The target was DNA primase from an unclassified Acidobacteriota bacterium.

Target sequence: MAEKTLTELLEKLIDAGFSLRSLPAYPRHLATEKYNFVALLEWSKDNHWRQFSAAGLLIDGQIALLMARDGQSLFICKTKEIPADDAMMGQYHQFQHELENVLVAHSNPSAAMIG

Starting nanobody, numbered sequentially along the chain: DVQLVESGGGLVQPGGSLRLSCVASGFTVGDVDMGWVRQAPGKGLEWVSYITKSGRTYYADSVEGRFAISRDNAKNTLYLQMNRLKPEDTAVYYCAKEYEEILAAALYDPDIAGQGTQVTVSS

Computed backbone of the complex, before any changes:
Amino acid sequence: MAEKTLTELLEKLIDAGFSLRSLPAYPRHLATEKYNFVALLEWSKDNHWRQFSAAGLLIDGQIALLMARDGQSLFICKTKEIPADDAMMGQYHQFQHELENVLVAHSNPSAAMIG
Amino acid sequence: DVQLVESGGGLVQPGGSLRLSCVASGFTVGDVDMGWVRQAPGKGLEWVSYITKSGRTYYADSVEGRFAISRDNAKNTLYLQMNRLKPEDTAVYYCAKEYEEILAAALYDPDIAGQGTQVTVSS
Repeated sequence: MAEKTLTELLEKLIDAGFSLRSLPAYPRHLATEKYNFVALLEWSKDNHWRQFSAAGLLIDGQIALLMARDGQSLFICKTKEIPADDAMMGQYHQFQHELENVLVAHSNPSAAMIG
Repeated sequence: DVQLVESGGGLVQPGGSLRLSCVASGFTVGDVDMGWVRQAPGKGLEWVSYITKSGRTYYADSVEGRFAISRDNAKNTLYLQMNRLKPEDTAVYYCAKEYEEILAAALYDPDIAGQGTQVTVSS
């Protein structure tokens, strides 16, 4: 069941311009990448694929998560801290928006007709 | 031997406040990086807040300005003060030791991340 729907998801991700990755740091999750951003995917108890965790910036094979400190946006991974400029924030939000569109269309094909 | 016990959740109206506690044993809270993660019904993990051993704090964009992470080394306890709560804050909240454990899906093994504490924001 999960294998069948995974194939359908992979085709939709590729059609939307995402790359599929196997990241050594996260061996239990399929990763999808675009714009140097990445999200991990999981099979939910509700029988559909969904985003496992927040999307992040791919740095040296690891996911740096978007954080805020004193009104400043940053991508944080262990000891690395990268200030997020406006261009990065724009691409981050575009990545999340596009990924959500693919995941919604996968779970509800009728919704994909809107847009 | 490492234990994390979350508490302080409950039902609260929008605009309300809650303070979550995470009592740690088997290690000293101030010696490691720690954080809070949440999981809403039917959704994946969402990163909430992070405090480094040096005391530097970070927040998810969605909660910055509303939530405050802190610790009390004398009580070996991590806190999350949650203000101006919204329905989208409804989730089970977990504390975690070290950033890598959060991303390694340690929360699917509750012995590592504890049982969590439920926060429900509803009219």

All structures and changes in binding described here were predicted by computation, and none was measured.

The first mutant was Y58S. Binder Y58 lay against target M67, R69, L74, I76 and E81, all on strands, and hydrogen-bonded to R69 and E81. The result was a predicted loss against the starting design, which remained the current lead. No reliable binding pose emerged, probably because serine is too short to cover that patch or reach its polar partners.

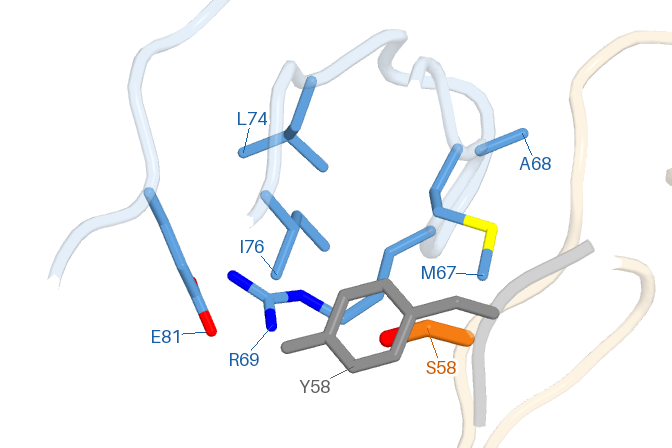
Y58S beside target M67, R69, L74, I76 and E81, with the old side chain gray, the new one orange and target residues blue. The close-ups each come from a single predicted structure, whose polar contacts are dashed; a bond that most other predictions lack is treated as absent in the text.

The next mutant combined Y58M, E100W and L103M. Besides the Y58 contacts, these involved the salt bridge from E100 to target K78 and the packing of L103 against target Y26. It ranked worse and could not be placed with confidence. Losing the ring or the charge pair might have mattered, but the effects were inseparable.

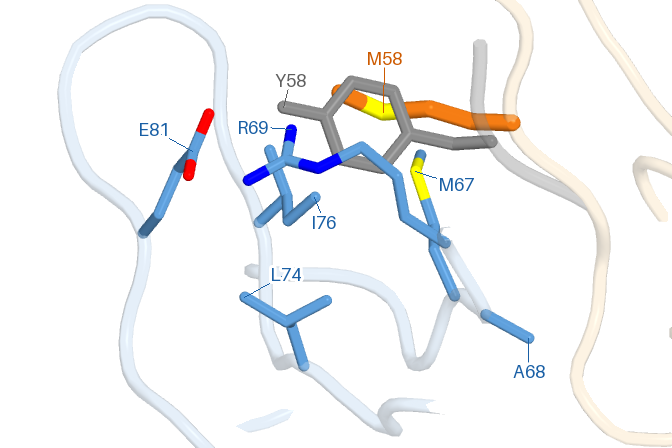
Y58M beside target M67, R69, L74 and I76.

Y58F removed only the hydroxyl from the residue that hydrogen-bonded to target R69 and E81. This mutant was a poorer predicted binder, with an uncertain pose. The ring alone apparently did not suffice, which suggested that the hydroxyl helped anchor it.

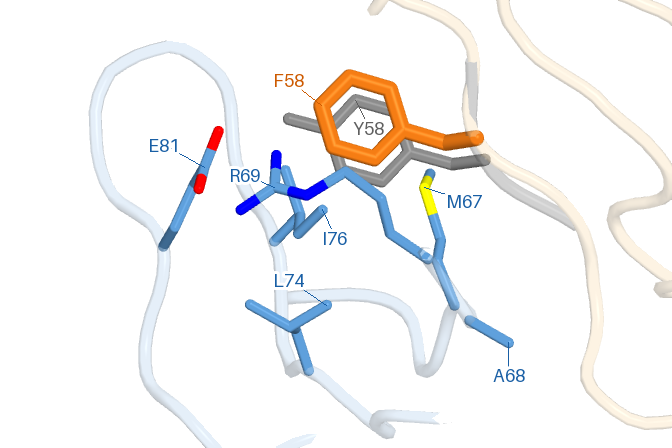
Y58F near target R69, I76 and E81.

Y58L, L103I and Y108Q altered residues resting on the target's strand patch, Y26 and F52, respectively. Together they were predicted to be damaging, and no dependable complex resulted. Leucine is hydrophobic but lacks tyrosine's flat face and hydroxyl, a plausible cause, though the other mutations may have contributed.

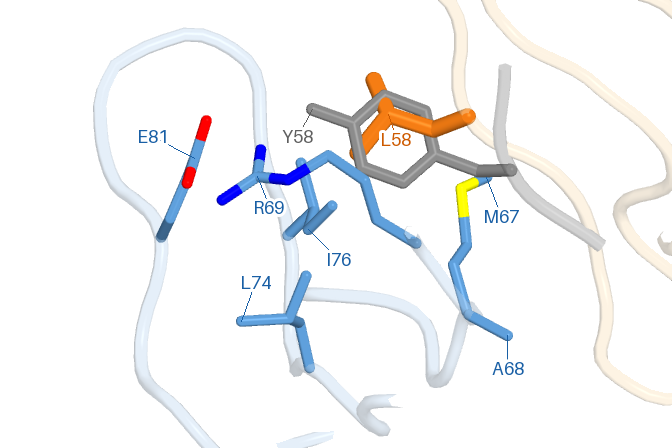
Y58L among target M67, L74 and I76.

Y58M was then paired with Y59M and E100D. Y58 covered the strand patch, Y59 shared a backbone hydrogen bond with target A68, and E100 paired with target K78. A predicted loss followed, without a trustworthy pose. Aspartate preserved the charge, but its shorter reach or either missing tyrosine could have been responsible.

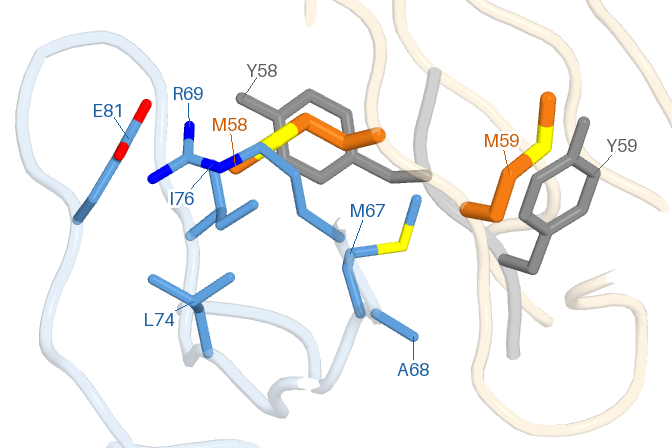
Y58M and Y59M beside target M67, A68 and R69.

Y58N put a small amide in place of the ring lying across target M67, L74 and I76. It ranked below the current lead, and its placement was unresolved. Asparagine can form hydrogen bonds, but likely offered too little reach and nonpolar surface.

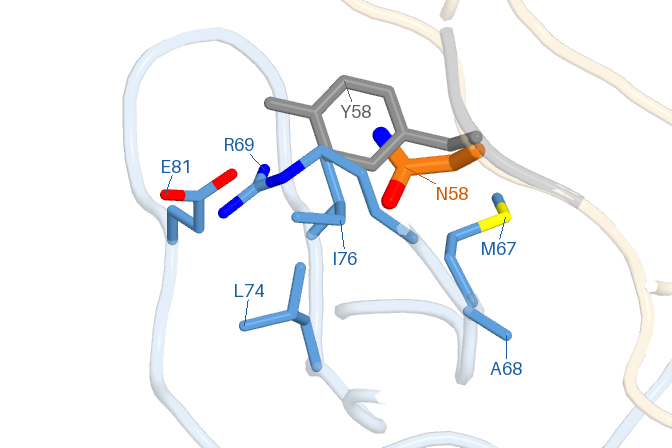
Y58N, overlaid on the earlier pose, near target M67, L74, I76 and E81.

I102V trimmed one carbon from a binder residue with no consistent target contact. It gave a large predicted gain and became the current lead. V102 only grazed target F52, but the binder's T57 backbone now hydrogen-bonded to target R69, and binder Y99 exchanged its bond to the target backbone at I63 for bonds at C77 and K78. Binder W47 lost contact with target M67, and Y58 lost its hydrogen bond to target R69. The smaller side chain may have let its loop settle better, since direct contact did not explain the gain.

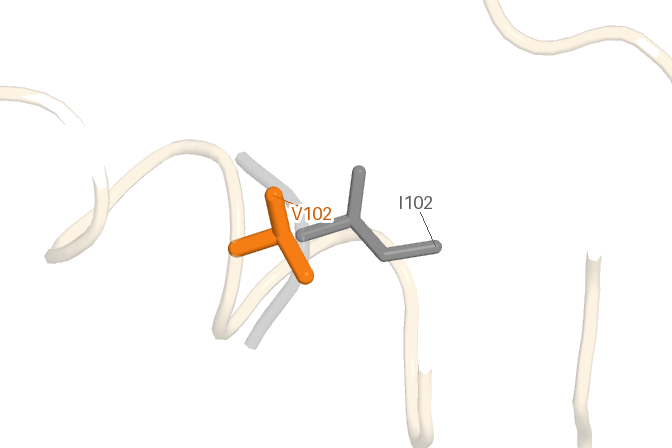
I102V, with no target residue close enough to be drawn.

T57D, E100L and A104W were added to the V102 design. The T57 backbone bonded to target R69, E100 lay against target K78 and bonded to its backbone, and A104 brushed target A25, Y26 and R28. The predicted loss was large, leaving no credible pose. Crowding by tryptophan or loss of the E100 hydrogen bond was possible, but neither was isolated.

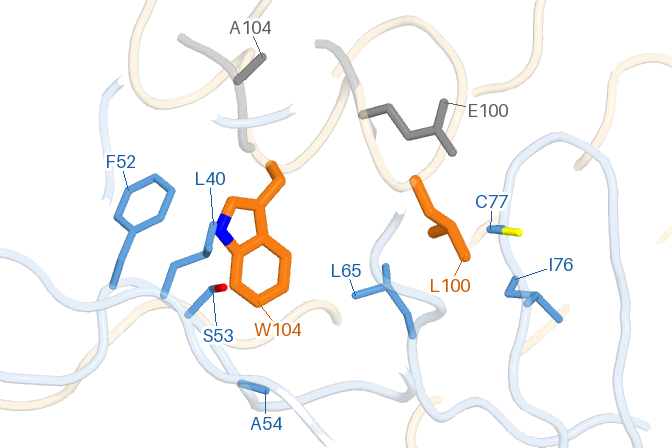
A104W and E100L, overlaid on the earlier pose, near target L40, F52, L65 and I76.

Y58F was tested again on the current lead, where Y58 still covered the strand patch but hydrogen-bonded only to target E81. The mutant was a far poorer predicted binder and could not be positioned reliably. That pointed to the bond between the hydroxyl and E81 as an important anchor.

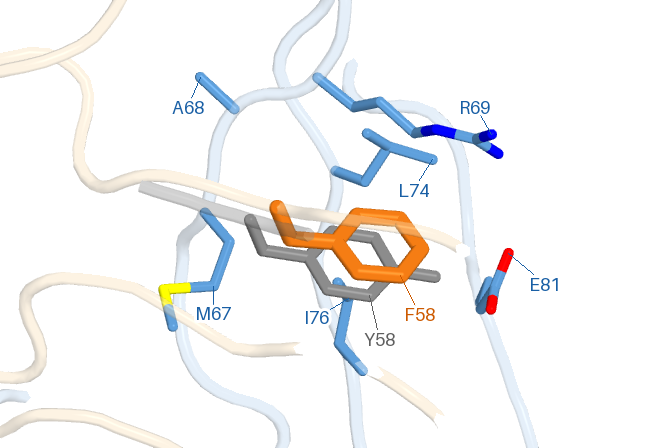
Y58F beside target M67, R69, I76 and E81.

Y59W enlarged a residue whose backbone paired with that of target A68. It was predicted to be severely damaging, with no convincing pose. Tryptophan can make the same backbone bond, so the contact alone offered no explanation. Its bulk may have disturbed the local binder structure.

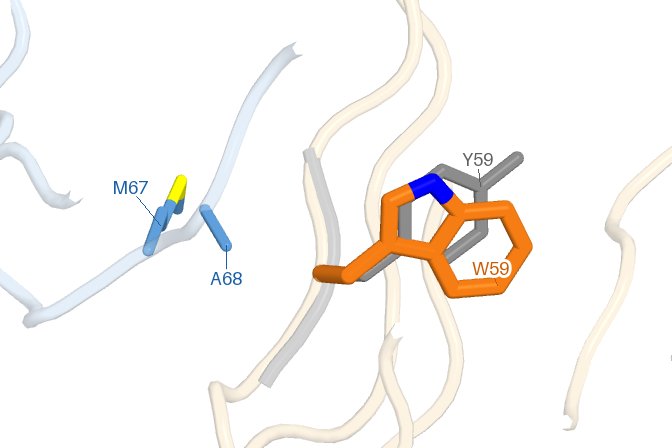
Y59W next to target M67 and A68.

L103G removed the side chain that leaned on target Y26. This mutant ranked worse. The pose shifted: the G103 backbone bonded to target Q62, V102 met target A25, and binder D109 and D111 formed salt bridges with target R28. However, binder Y99 lost its packing against target L65 and its bonds to the I76 and C77 backbone. The new contacts apparently did not make up for losing the leucine and displacing Y99.

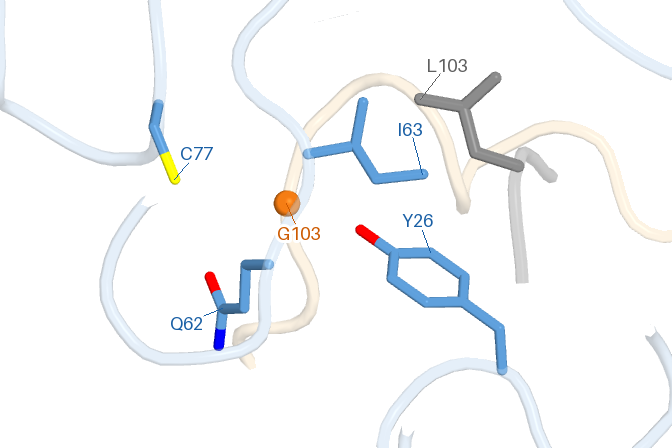
L103G near target Y26, Q62, I63 and C77, with the old binder overlaid on the new pose.

V29I, E100F and L103I came next. V29 had no lasting target contact, E100 engaged target K78, and L103 met target Y26. The combination produced a predicted loss. I29 stayed off the interface, F100 packed against target L65, I76, C77 and K78, I103 touched target Y26 and L65, and binder E101 formed a salt bridge with K78. Meanwhile, Y99 lost its bonds to the target's I76 and C77 backbone and its packing on C77. The phenylalanine may have competed with Y99 for the same surface.

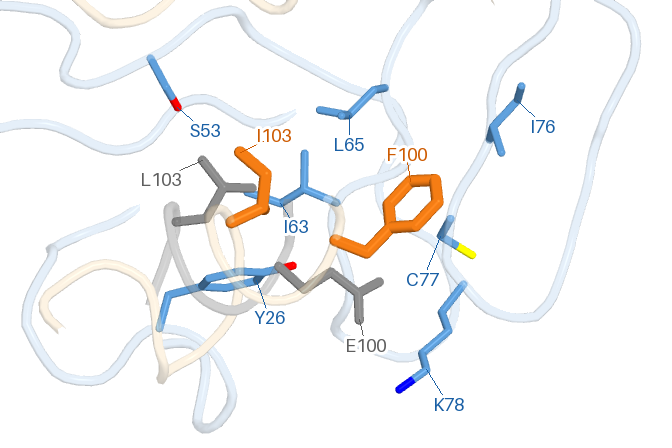
L103I and E100F among target Y26, L65, I76, C77 and K78.

Y58R replaced the tyrosine that covered the strand patch and bonded to target E81. It ranked far worse, with no reliable pose. Arginine could in principle pair with E81, but probably fitted the hydrophobic patch poorly and brought positive charge close to target R69.

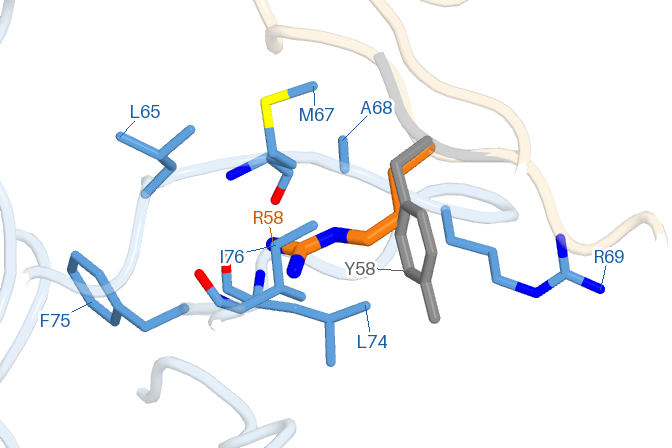
Y58R, overlaid on the earlier pose, near target M67, R69, L74 and I76.

In the T57E, A106W and L107I mutant, only T57 had previously held a steady contact, through its backbone to target R69. The mutant was a poorer predicted binder. E57 kept that bond, and W106 skimmed target F52. I107 packed against target Y26, H29, L40 and F52 and made a backbone bond to R28, while binder Y108 gained contacts with target A25 and P27. Y99 again lost its packing on target L65 and its bonds to I76 and C77, which plausibly outweighed the added surface.

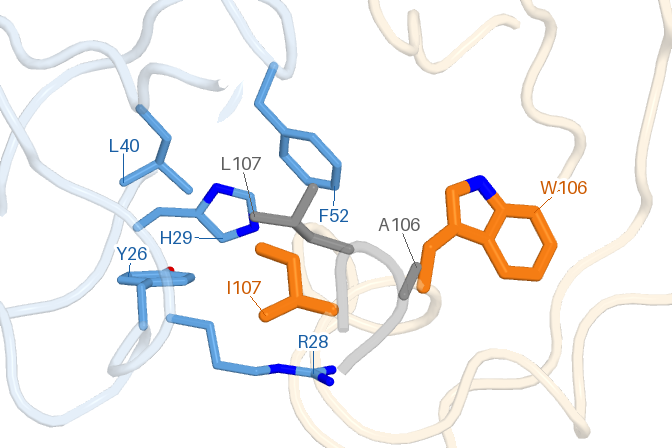
L107I and A106W near target Y26, H29, L40 and F52, with the old binder overlaid on the new pose.

Y58S was combined with E98G and Y108N. Y58 occupied the strand patch, E98 lightly touched target K78, and Y108 had no persistent contact in the current lead. A large predicted loss resulted, and the pose was undetermined. Y58S had been unfavorable alone, making it a likely contributor.

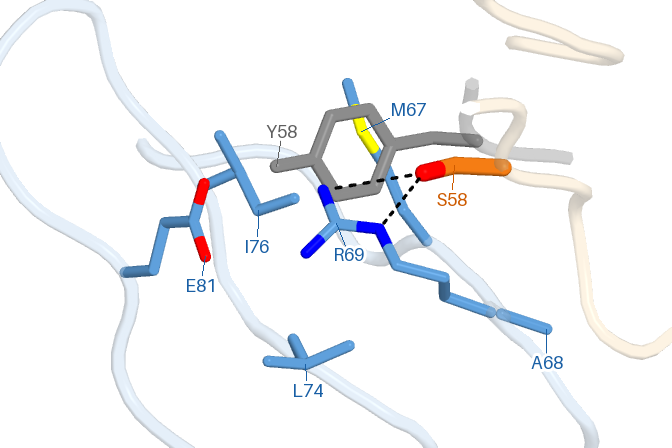
Y58S beside target M67, R69, L74, I76 and E81.

K53D, A105S and A106G changed peripheral residues: A105 grazed target R28, and the other two had no steady contact. The set was predicted to be advantageous and was carried forward. D53 stayed off the target, S105 still grazed R28, and G106 brushed target F52. Binder Y99 regained its bond to the target backbone at I63 and lost the one at K78, and E100 stopped packing against K78. Altered charge or loop flexibility might have helped, but the contacts gave no clear explanation, and no single mutation could be credited.

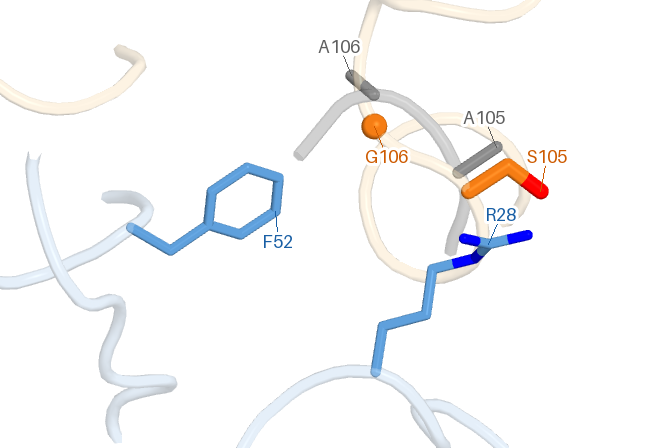
A105S and A106G near target R28 and F52.

The best design overall carried K53D, I102V, A105S and A106G. It was a far better predicted binder than the start, with a confidently modelled interface.

Final sequence: DVQLVESGGGLVQPGGSLRLSCVASGFTVGDVDMGWVRQAPGKGLEWVSYITDSGRTYYADSVEGRFAISRDNAKNTLYLQMNRLKPEDTAVYYCAKEYEEVLASGLYDPDIAGQGTQVTVSS

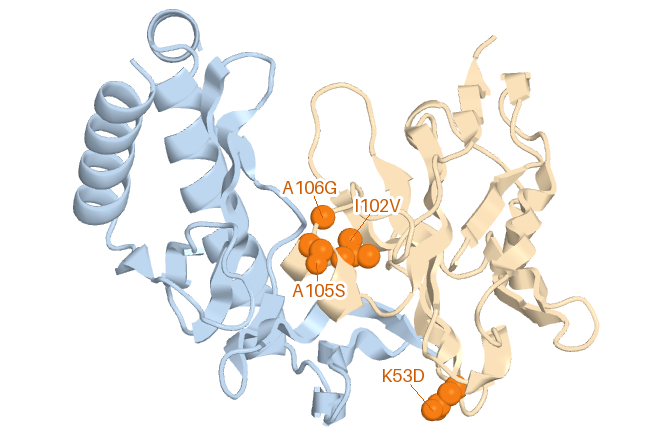
The final complex, with the target pale blue, the binder pale orange and the side chains that differ from the start as orange spheres.

The predictions favored a binder built around two tyrosines. Position 58 appeared to need both a ring, to cover target M67, R69, L74 and I76, and a hydroxyl, to bond to E81. Every replacement tried there ranked worse. Y99 packed against target L65 and C77 and bonded to the I63 and I76 backbone. It was never mutated, but mutants that lost its I76 bond ranked worse despite new contacts.

Around these, binder G42, L45 and Y59 made backbone hydrogen bonds, and E64 bonded to the target's D70 and G71 backbone. Binder R56 and E98 formed salt bridges with target E81 and K78, respectively. Hydrophobic packing came from L45 on target F52, W47 on L65, Y50 on I76, and L103 on Y26, L40 and I63. The predictions preferred valine at 102, leucine over glycine at 103, and D53, S105 and G106 as a set. They argued against replacing Y58, placing tryptophan at 59, or adding loop contacts at the expense of Y99.